Target, a DUF3572 domain-containing protein from Jannaschia: MTQDHAEVIALGALGWLAEADLLDTFMSATGAERDAIRAAAESPEFLGAVLDFALMDDTWVRGICDAQNLSYDSLLRARAALPGGDLPHWT

Starting nanobody (VHH): EVQLVESGGGLVQAGGSLRLFCAASGFTFSNYLIAWLRQAPGKRREWVALIQTSGSTLYADSVKDRFTISRDNAKNTVSLQMNSLKPEDTAIYFCARNENDDSLLWGQGTQVTVSS

Folding the sequences together gives this model.
Amino acid sequence: MTQDHAEVIALGALGWLAEADLLDTFMSATGAERDAIRAAAESPEFLGAVLDFALMDDTWVRGICDAQNLSYDSLLRARAALPGGDLPHWT
Amino acid sequence: EVQLVESGGGLVQAGGSLRLFCAASGFTFSNYLIAWLRQAPGKRREWVALIQTSGSTLYADSVKDRFTISRDNAKNTVSLQMNSLKPEDTAIYFCARNENDDSLLWGQGTQVTVSS
Repeated sequence: MTQDHAEVIALGALGWLAEADLLDTFMSATGAERDAIRAAAESPEFLGAVLDFALMDDTWVRGICDAQNLSYDSLLRARAALPGGDLPHWT
Repeated sequence: EVQLVESGGGLVQAGGSLRLFCAASGFTFSNYLIAWLRQAPGKRREWVALIQTSGSTLYADSVKDRFTISRDNAKNTVSLQMNSLKPEDTAIYFCARNENDDSLLWGQGTQVTVSS
């Protein structure tokens, strides 16, 4: 998986989190402000953090992948293609 | 056969506008998240805008309030309205969807050139 593909997947995840009313929870977990999220979304490091957050809950993973027509392990592979993807944090 | 074809690019003066189109064959846009990305010479391809299956949109900060992505499911097209164009918007523009879990599907791209 290329980094630009992983970035598109992560942006779709961010949008899905916003639609699911999980953006406030995401902002609390990362310290991001709503107005700063758009600028941060240009950062591959920030997009990696979006996937780290989404991977915390299997229901979120299923919703994100269903919205993008992806298999459910695709978020893990996308996370690995973004900066910090060598961090083995599984729950 | 599944294909995407980008069109609508051209040469435009700074402050001008262009409308890009993405036409699909072999699949229905309404079932896919669609992104516009751009690549300037010597630079990485970067995302510009995306539209989700729900119709929700996201934009890169550099294009916010200047670009509008929209979907026409009846015509099976996605478009990108680009206003207030700047020389830094000069790039090849691609529309993309997931091809499979590991790759994007995109067309040949359409060149946008903004002169100062």

Numbering is sequential along each chain, not an antibody scheme. The target's site is largely helical. The nanobody's CDR2 lies along target L11, G15 and E19, and CDR1 meets target V8, Q68 and N69. CDR3 reaches target H5 and the stretch from Q68 to R77, while the framework covers target R38 to E42. Below, replaced residues are the nanobody's and their contact partners are the target's. All structures and binding changes here are computed predictions, not experimental observations.

## Step 1: S54L and D102G

With S54L in CDR2 and D102G in CDR3, predicted affinity falls sharply. S54 had hydrogen-bonded to target E19, and D102 had formed a salt bridge with target R77. Neither new side chain can do the same, but the complex is too uncertain to show which loss matters. The starting design stays.

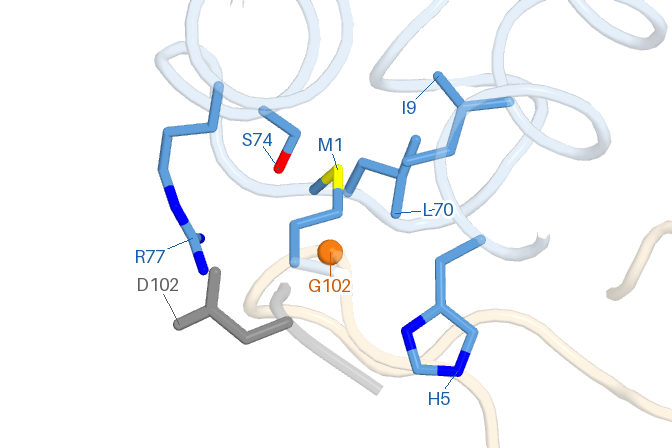
D102G near target H5, S74 and R77, with the old side chain gray, the new one orange and target residues blue. Throughout, dashed lines are the polar contacts of just the one model drawn; the text follows the consensus of the predictions, so the two can differ.

## Step 2: S56Y and D102N

S56Y and D102N leave predicted affinity about level. In CDR2, tyrosine trades serine's hydrogen bond to target E19 for packing against G15, A18 and E19. N102 hydrogen-bonds to R77 in place of the salt bridge, so a neutral polar group may suffice there. Neither is kept.

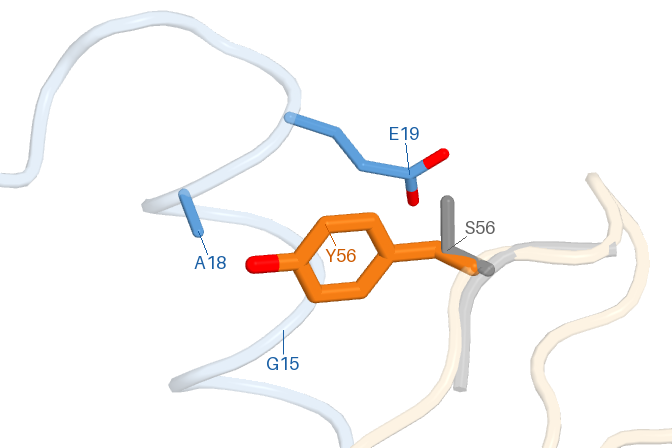
S56Y with target G15, A18 and E19.

## Step 3: S54P and N98Y

The design carrying S54P and N98Y is predicted to bind far more weakly, and cannot be placed reliably on the target. Proline lacks the hydroxyl that bonded to target E19. In CDR3, tyrosine may be too bulky where N98 bonded to H5 and the Q68 backbone. Either could be responsible, and both are dropped.

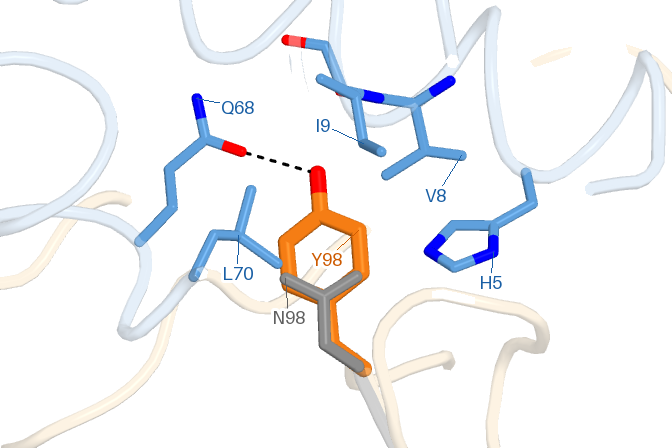
N98Y among target H5, V8, I9, Q68 and L70.

## Step 4: Y59H and D102N

Pairing Y59H in CDR2 with D102N makes no real difference to predicted affinity. Y59 only grazed target R38, so histidine has little to lose. N102 now just brushes M1, H5 and R77, again suggesting that this salt bridge is dispensable. The starting design remains the best so far.

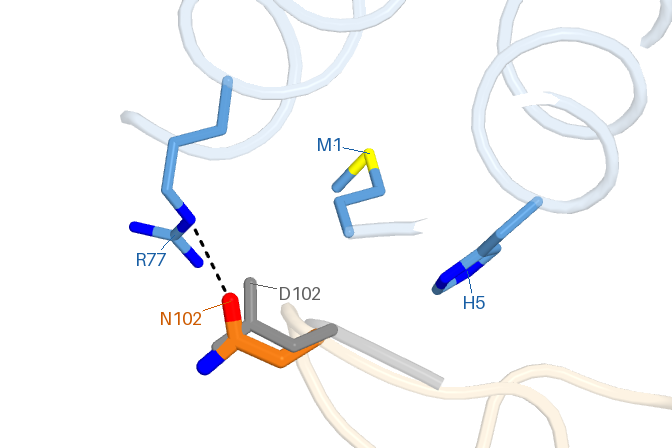
D102N with target M1, H5 and R77.

## Step 5: Q52M, T53K and L104F

Predicted affinity rises with Q52M and T53K in CDR2 and L104F in CDR3. Q52 packed against target G15, whereas methionine spans G12, G15 and W16. Glycines leave a helix surface exposed, which plausibly suits a flexible nonpolar chain. T53 hardly reached A67; the longer lysine packs there and hydrogen-bonds to the D66 backbone. F104 covers H5 and V8 as leucine did. All three are carried forward together.

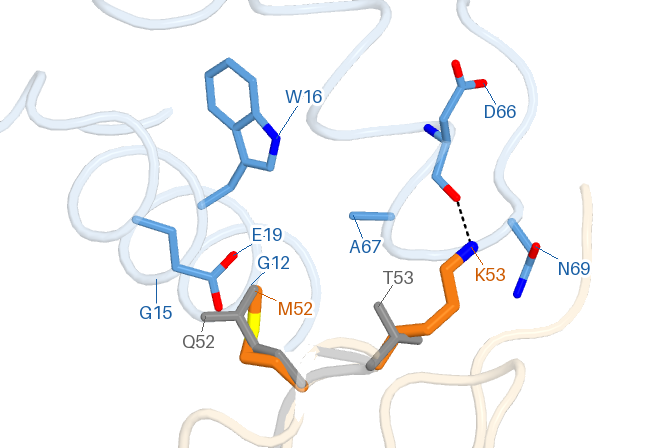
Q52M and T53K with target G12, G15, W16, D66 and A67.

## Step 6: L33Q and F104L

Against the new best design so far, L33Q in CDR1 with F104L is predicted to bind about equally well. Glutamine keeps leucine's packing against target Q68 and adds a hydrogen bond to it, while L104 holds H5 but loses V8. These changes may offset each other, and neither is retained.

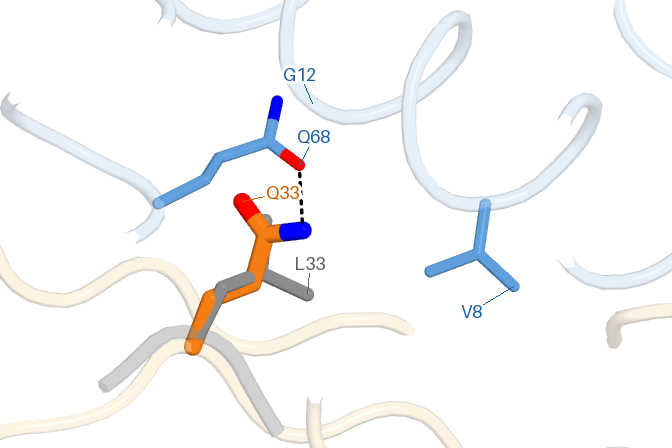
L33Q with target V8, G12 and Q68.

## Step 7: S56G and E99L

Predicted affinity holds steady with S56G and E99L. Glycine gives up the hydrogen bond to target E19, which therefore seems optional at position 56. In CDR3, E99 only skimmed L70, and leucine finds no lasting partner. The step 5 design stays.

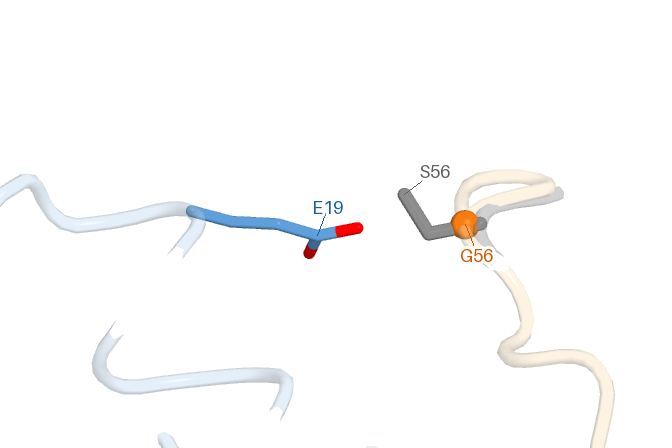
S56G beside target E19.

## Step 8: L50M and F104M

L50M in CDR2 and F104M produce essentially the same predicted affinity. M50 keeps leucine's contact with target L11 and extends to V8, while M104 covers H5 and V8 as phenylalanine did. This patch appears to accept different nonpolar shapes. Neither is adopted.

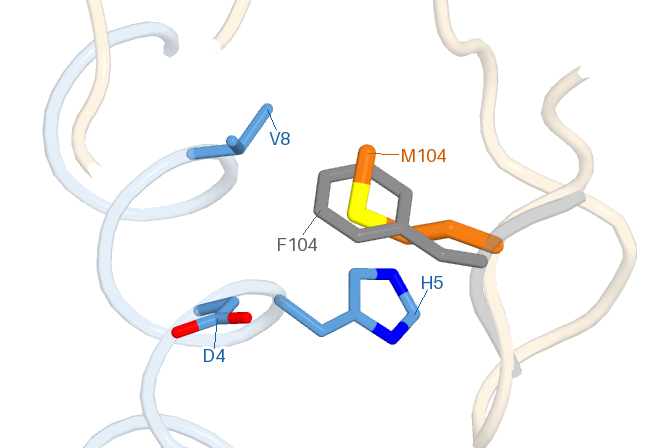
F104M with target D4, H5 and V8.

## Step 9: M52R and N98V

With M52R and N98V, the nanobody is predicted to bind more weakly. Arginine gains a salt bridge to target E19 and a hydrogen bond to the G15 backbone, but loses packing against G12 and W16. The neighbouring K53 also loses its bond to D66. Valine exchanges hydrogen bonds to H5 and Q68 for packing against H5, V8 and I9. The new contacts apparently fail to repay the old, and both replacements are discarded.

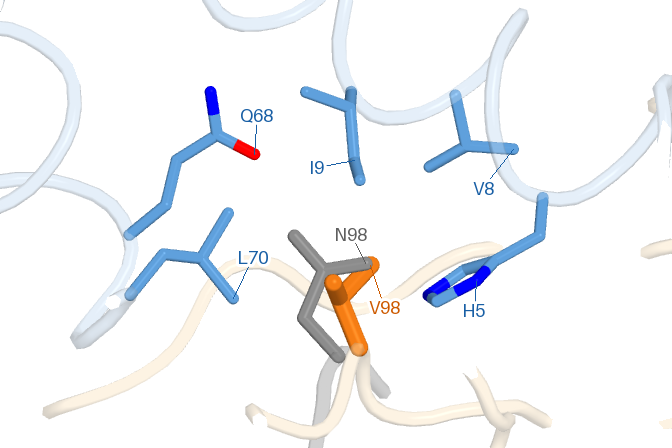
N98V among target H5, V8, I9, Q68 and L70.

## Step 10: L33F and L58N

Predicted affinity falls with L33F and L58N. The phenylalanine ring adds target V8 and G12 to the Q68 contact, while nanobody A35 loses V8, perhaps through crowding. In CDR2, asparagine gives up leucine's faint contact with L11 and G15. The contacts give no clear cause, and the step 5 design stays.

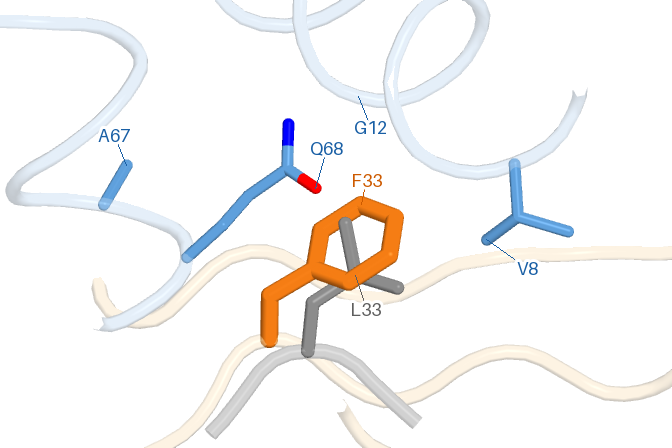
L33F with target V8, G12, A67 and Q68.

## Step 11: Y32R, N98S and F104H

Together, Y32R, N98S and F104H leave predicted affinity essentially unchanged. In CDR1, arginine loosens tyrosine's contact with target N69. Serine still hydrogen-bonds to Q68 but not H5, and H104 slips away from H5 and V8. New hydrogen bonds from the nanobody's E99 backbone to H5, and from its N100 to S71 and S74, may compensate. None is kept.

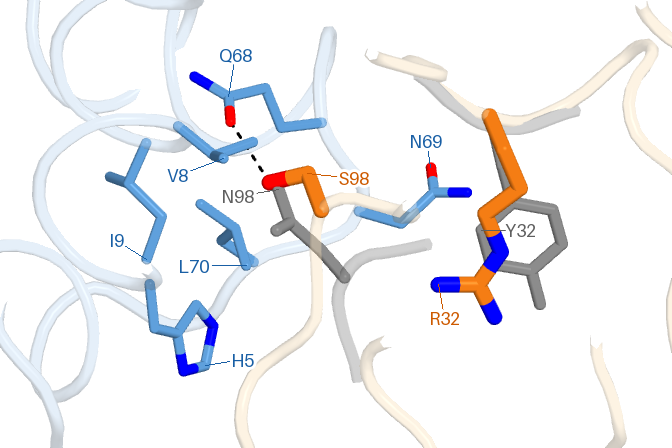
N98S and Y32R with target H5, Q68, N69 and L70.

## Step 12: L33Q and A35N

The CDR1 pair L33Q and A35N is predicted to bind more tightly. Q33 packs against target Q68 as leucine did. N35 makes less contact with V8 than alanine, while framework W47 now packs there, and nanobody K64 no longer sits near the like-charged R38. The gain may come from these indirect adjustments, since the replaced residues' own contacts do not explain it. Both join the best design so far.

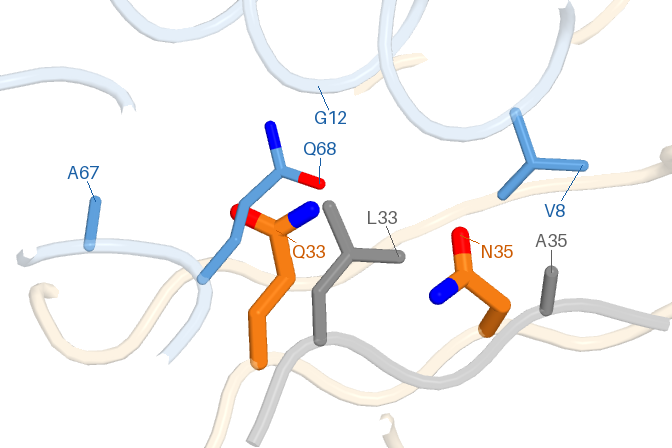
L33Q and A35N with target V8, G12, A67 and Q68.

## Step 13: M52Q and K53S

M52Q and K53S lower predicted affinity. Glutamine hydrogen-bonds to the target's G12 backbone but gives up methionine's packing against G15, W16 and E19. The short serine loses the bond to D66 and scarcely reaches A67. This supports the value of M52 and K53 as a pair, and both stay.

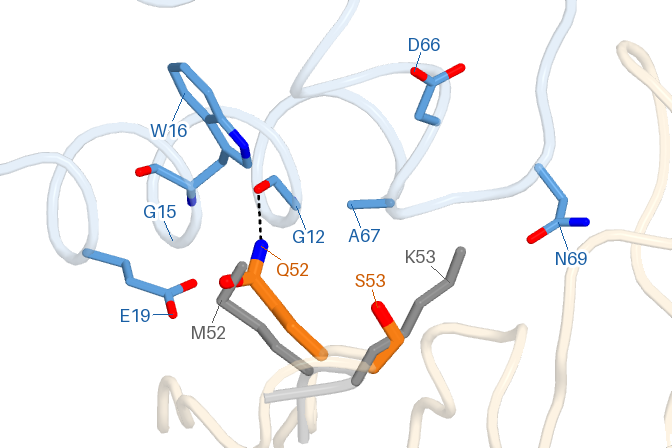
M52Q and K53S with target G12, G15, W16, D66 and A67.

## Step 14: L58A, N98G and F104P

Predicted affinity falls steeply with L58A, N98G and F104P, and the nanobody shifts on the target. Alanine loses target L11, glycine loses the hydrogen bond to the Q68 backbone, and proline keeps H5 but not V8. Nanobody W47 and L50 also lose V8 and L11, respectively. Stripping this much nonpolar contact, perhaps while reshaping CDR3, is a likely cause. All three are dropped.

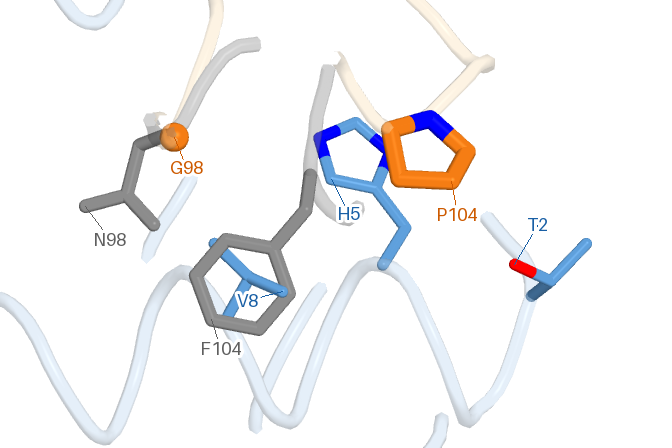
N98G and F104P near target T2, H5 and V8, with the old binder laid onto the new pose.

## Step 15: N35M and L50H

The N35M and L50H design is predicted to bind much more weakly. Methionine packs against target V8 where asparagine made only light contact, but nanobody W47 loses V8 and M52 loses W16. H50 still meets L11, though its polar ring probably suits that side chain less than leucine does. Crowding or buried polarity could explain the drop. The step 12 design stays.

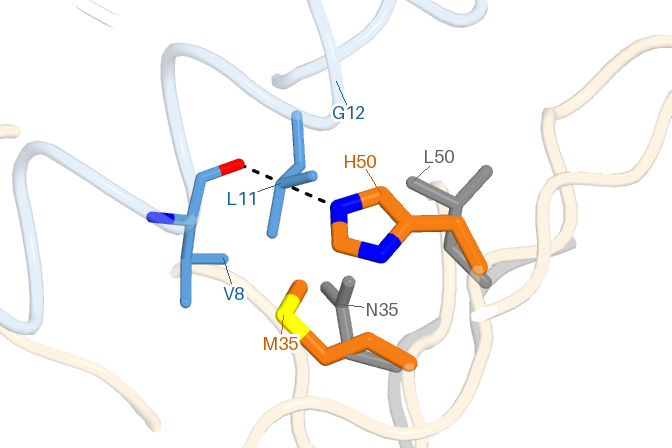
L50H and N35M with target V8, L11 and G12.

## Step 16: F29L and S103E

F29L in CDR1 and S103E in CDR3 raise predicted affinity. Neither residue at position 29 has a steady target contact, and E103 makes the same backbone hydrogen bond to target H5 as serine. Nanobody D102 gains packing against M1, but the contacts otherwise leave the rise unexplained. Both are carried forward.

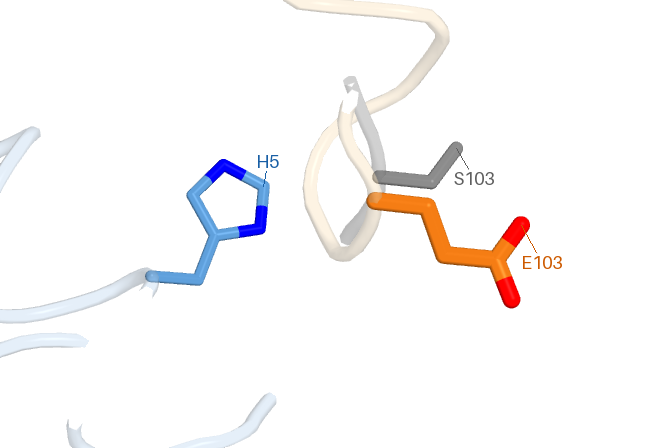
S103E beside target H5.

## Step 17: L58S and F104L

With L58S and F104L, predicted affinity is about the same. Serine loses target L11 and only brushes G15, while leucine covers H5 and V8 as phenylalanine did. A large side chain seems unnecessary at 58, as does an aromatic ring at 104. Neither is kept.

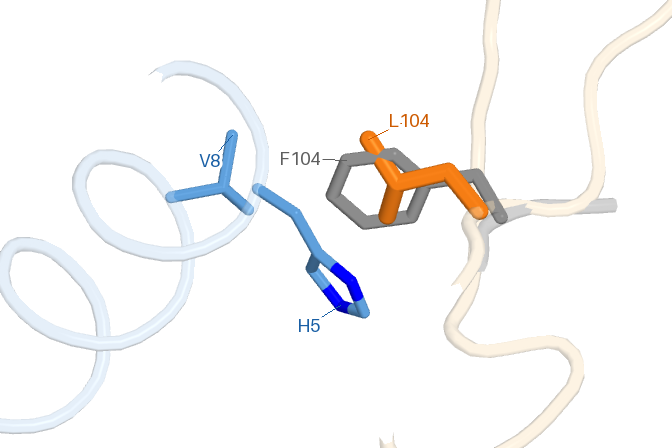
F104L with target H5 and V8.

## What the target wants

The best design overall comes from step 16. It carries F29L, L33Q, A35N, Q52M, T53K, S103E and L104F, and is predicted to bind far more tightly than the start, with a confidently modelled interface.

Final sequence: EVQLVESGGGLVQAGGSLRLFCAASGFTLSNYQINWLRQAPGKRREWVALIMKSGSTLYADSVKDRFTISRDNAKNTVSLQMNSLKPEDTAIYFCARNENDDEFLWGQGTQVTVSS

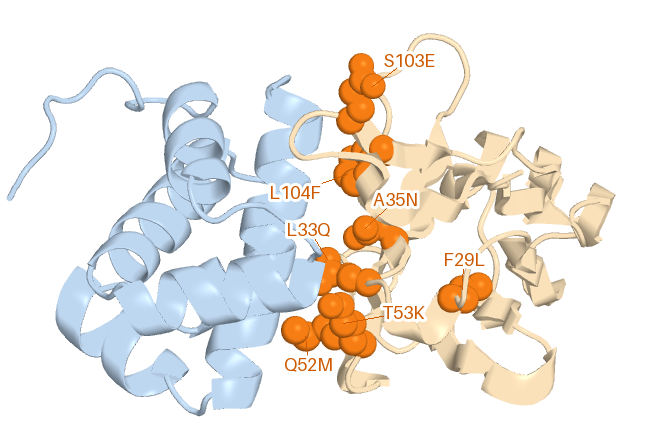
The final complex, with the target pale blue, the nanobody pale orange and side chains that differ from the start as orange spheres.

The predictions favor nonpolar cover along the target's first helix: nanobody W47 over V8, L11 and A41, leucine or methionine at 50 over L11, and methionine at 52 over G15 and W16. Leucine, methionine or phenylalanine at 104 can cover target H5 and V8.

Around this, they favor polar side chains. Nanobody K53 reaches the target's D66 backbone, S54 bonds to E19, and a small hydrogen-bonding residue at 98 meets Q68. The Q33 and N35 pair sits by target Q68 and V8. Nanobody D101, never varied, engages target S71, S74 and R77. Positions 56 and 58 are more forgiving, as is the charge at 102.

The predictions argue against nonpolar replacements at 54, glutamine or arginine at 52, tyrosine, valine or glycine at 98, and bulky residues or a polar ring crowding target V8 and L11 from positions 33, 35 and 50. Each was tried alongside other replacements, so these cautions are inferences from combinations.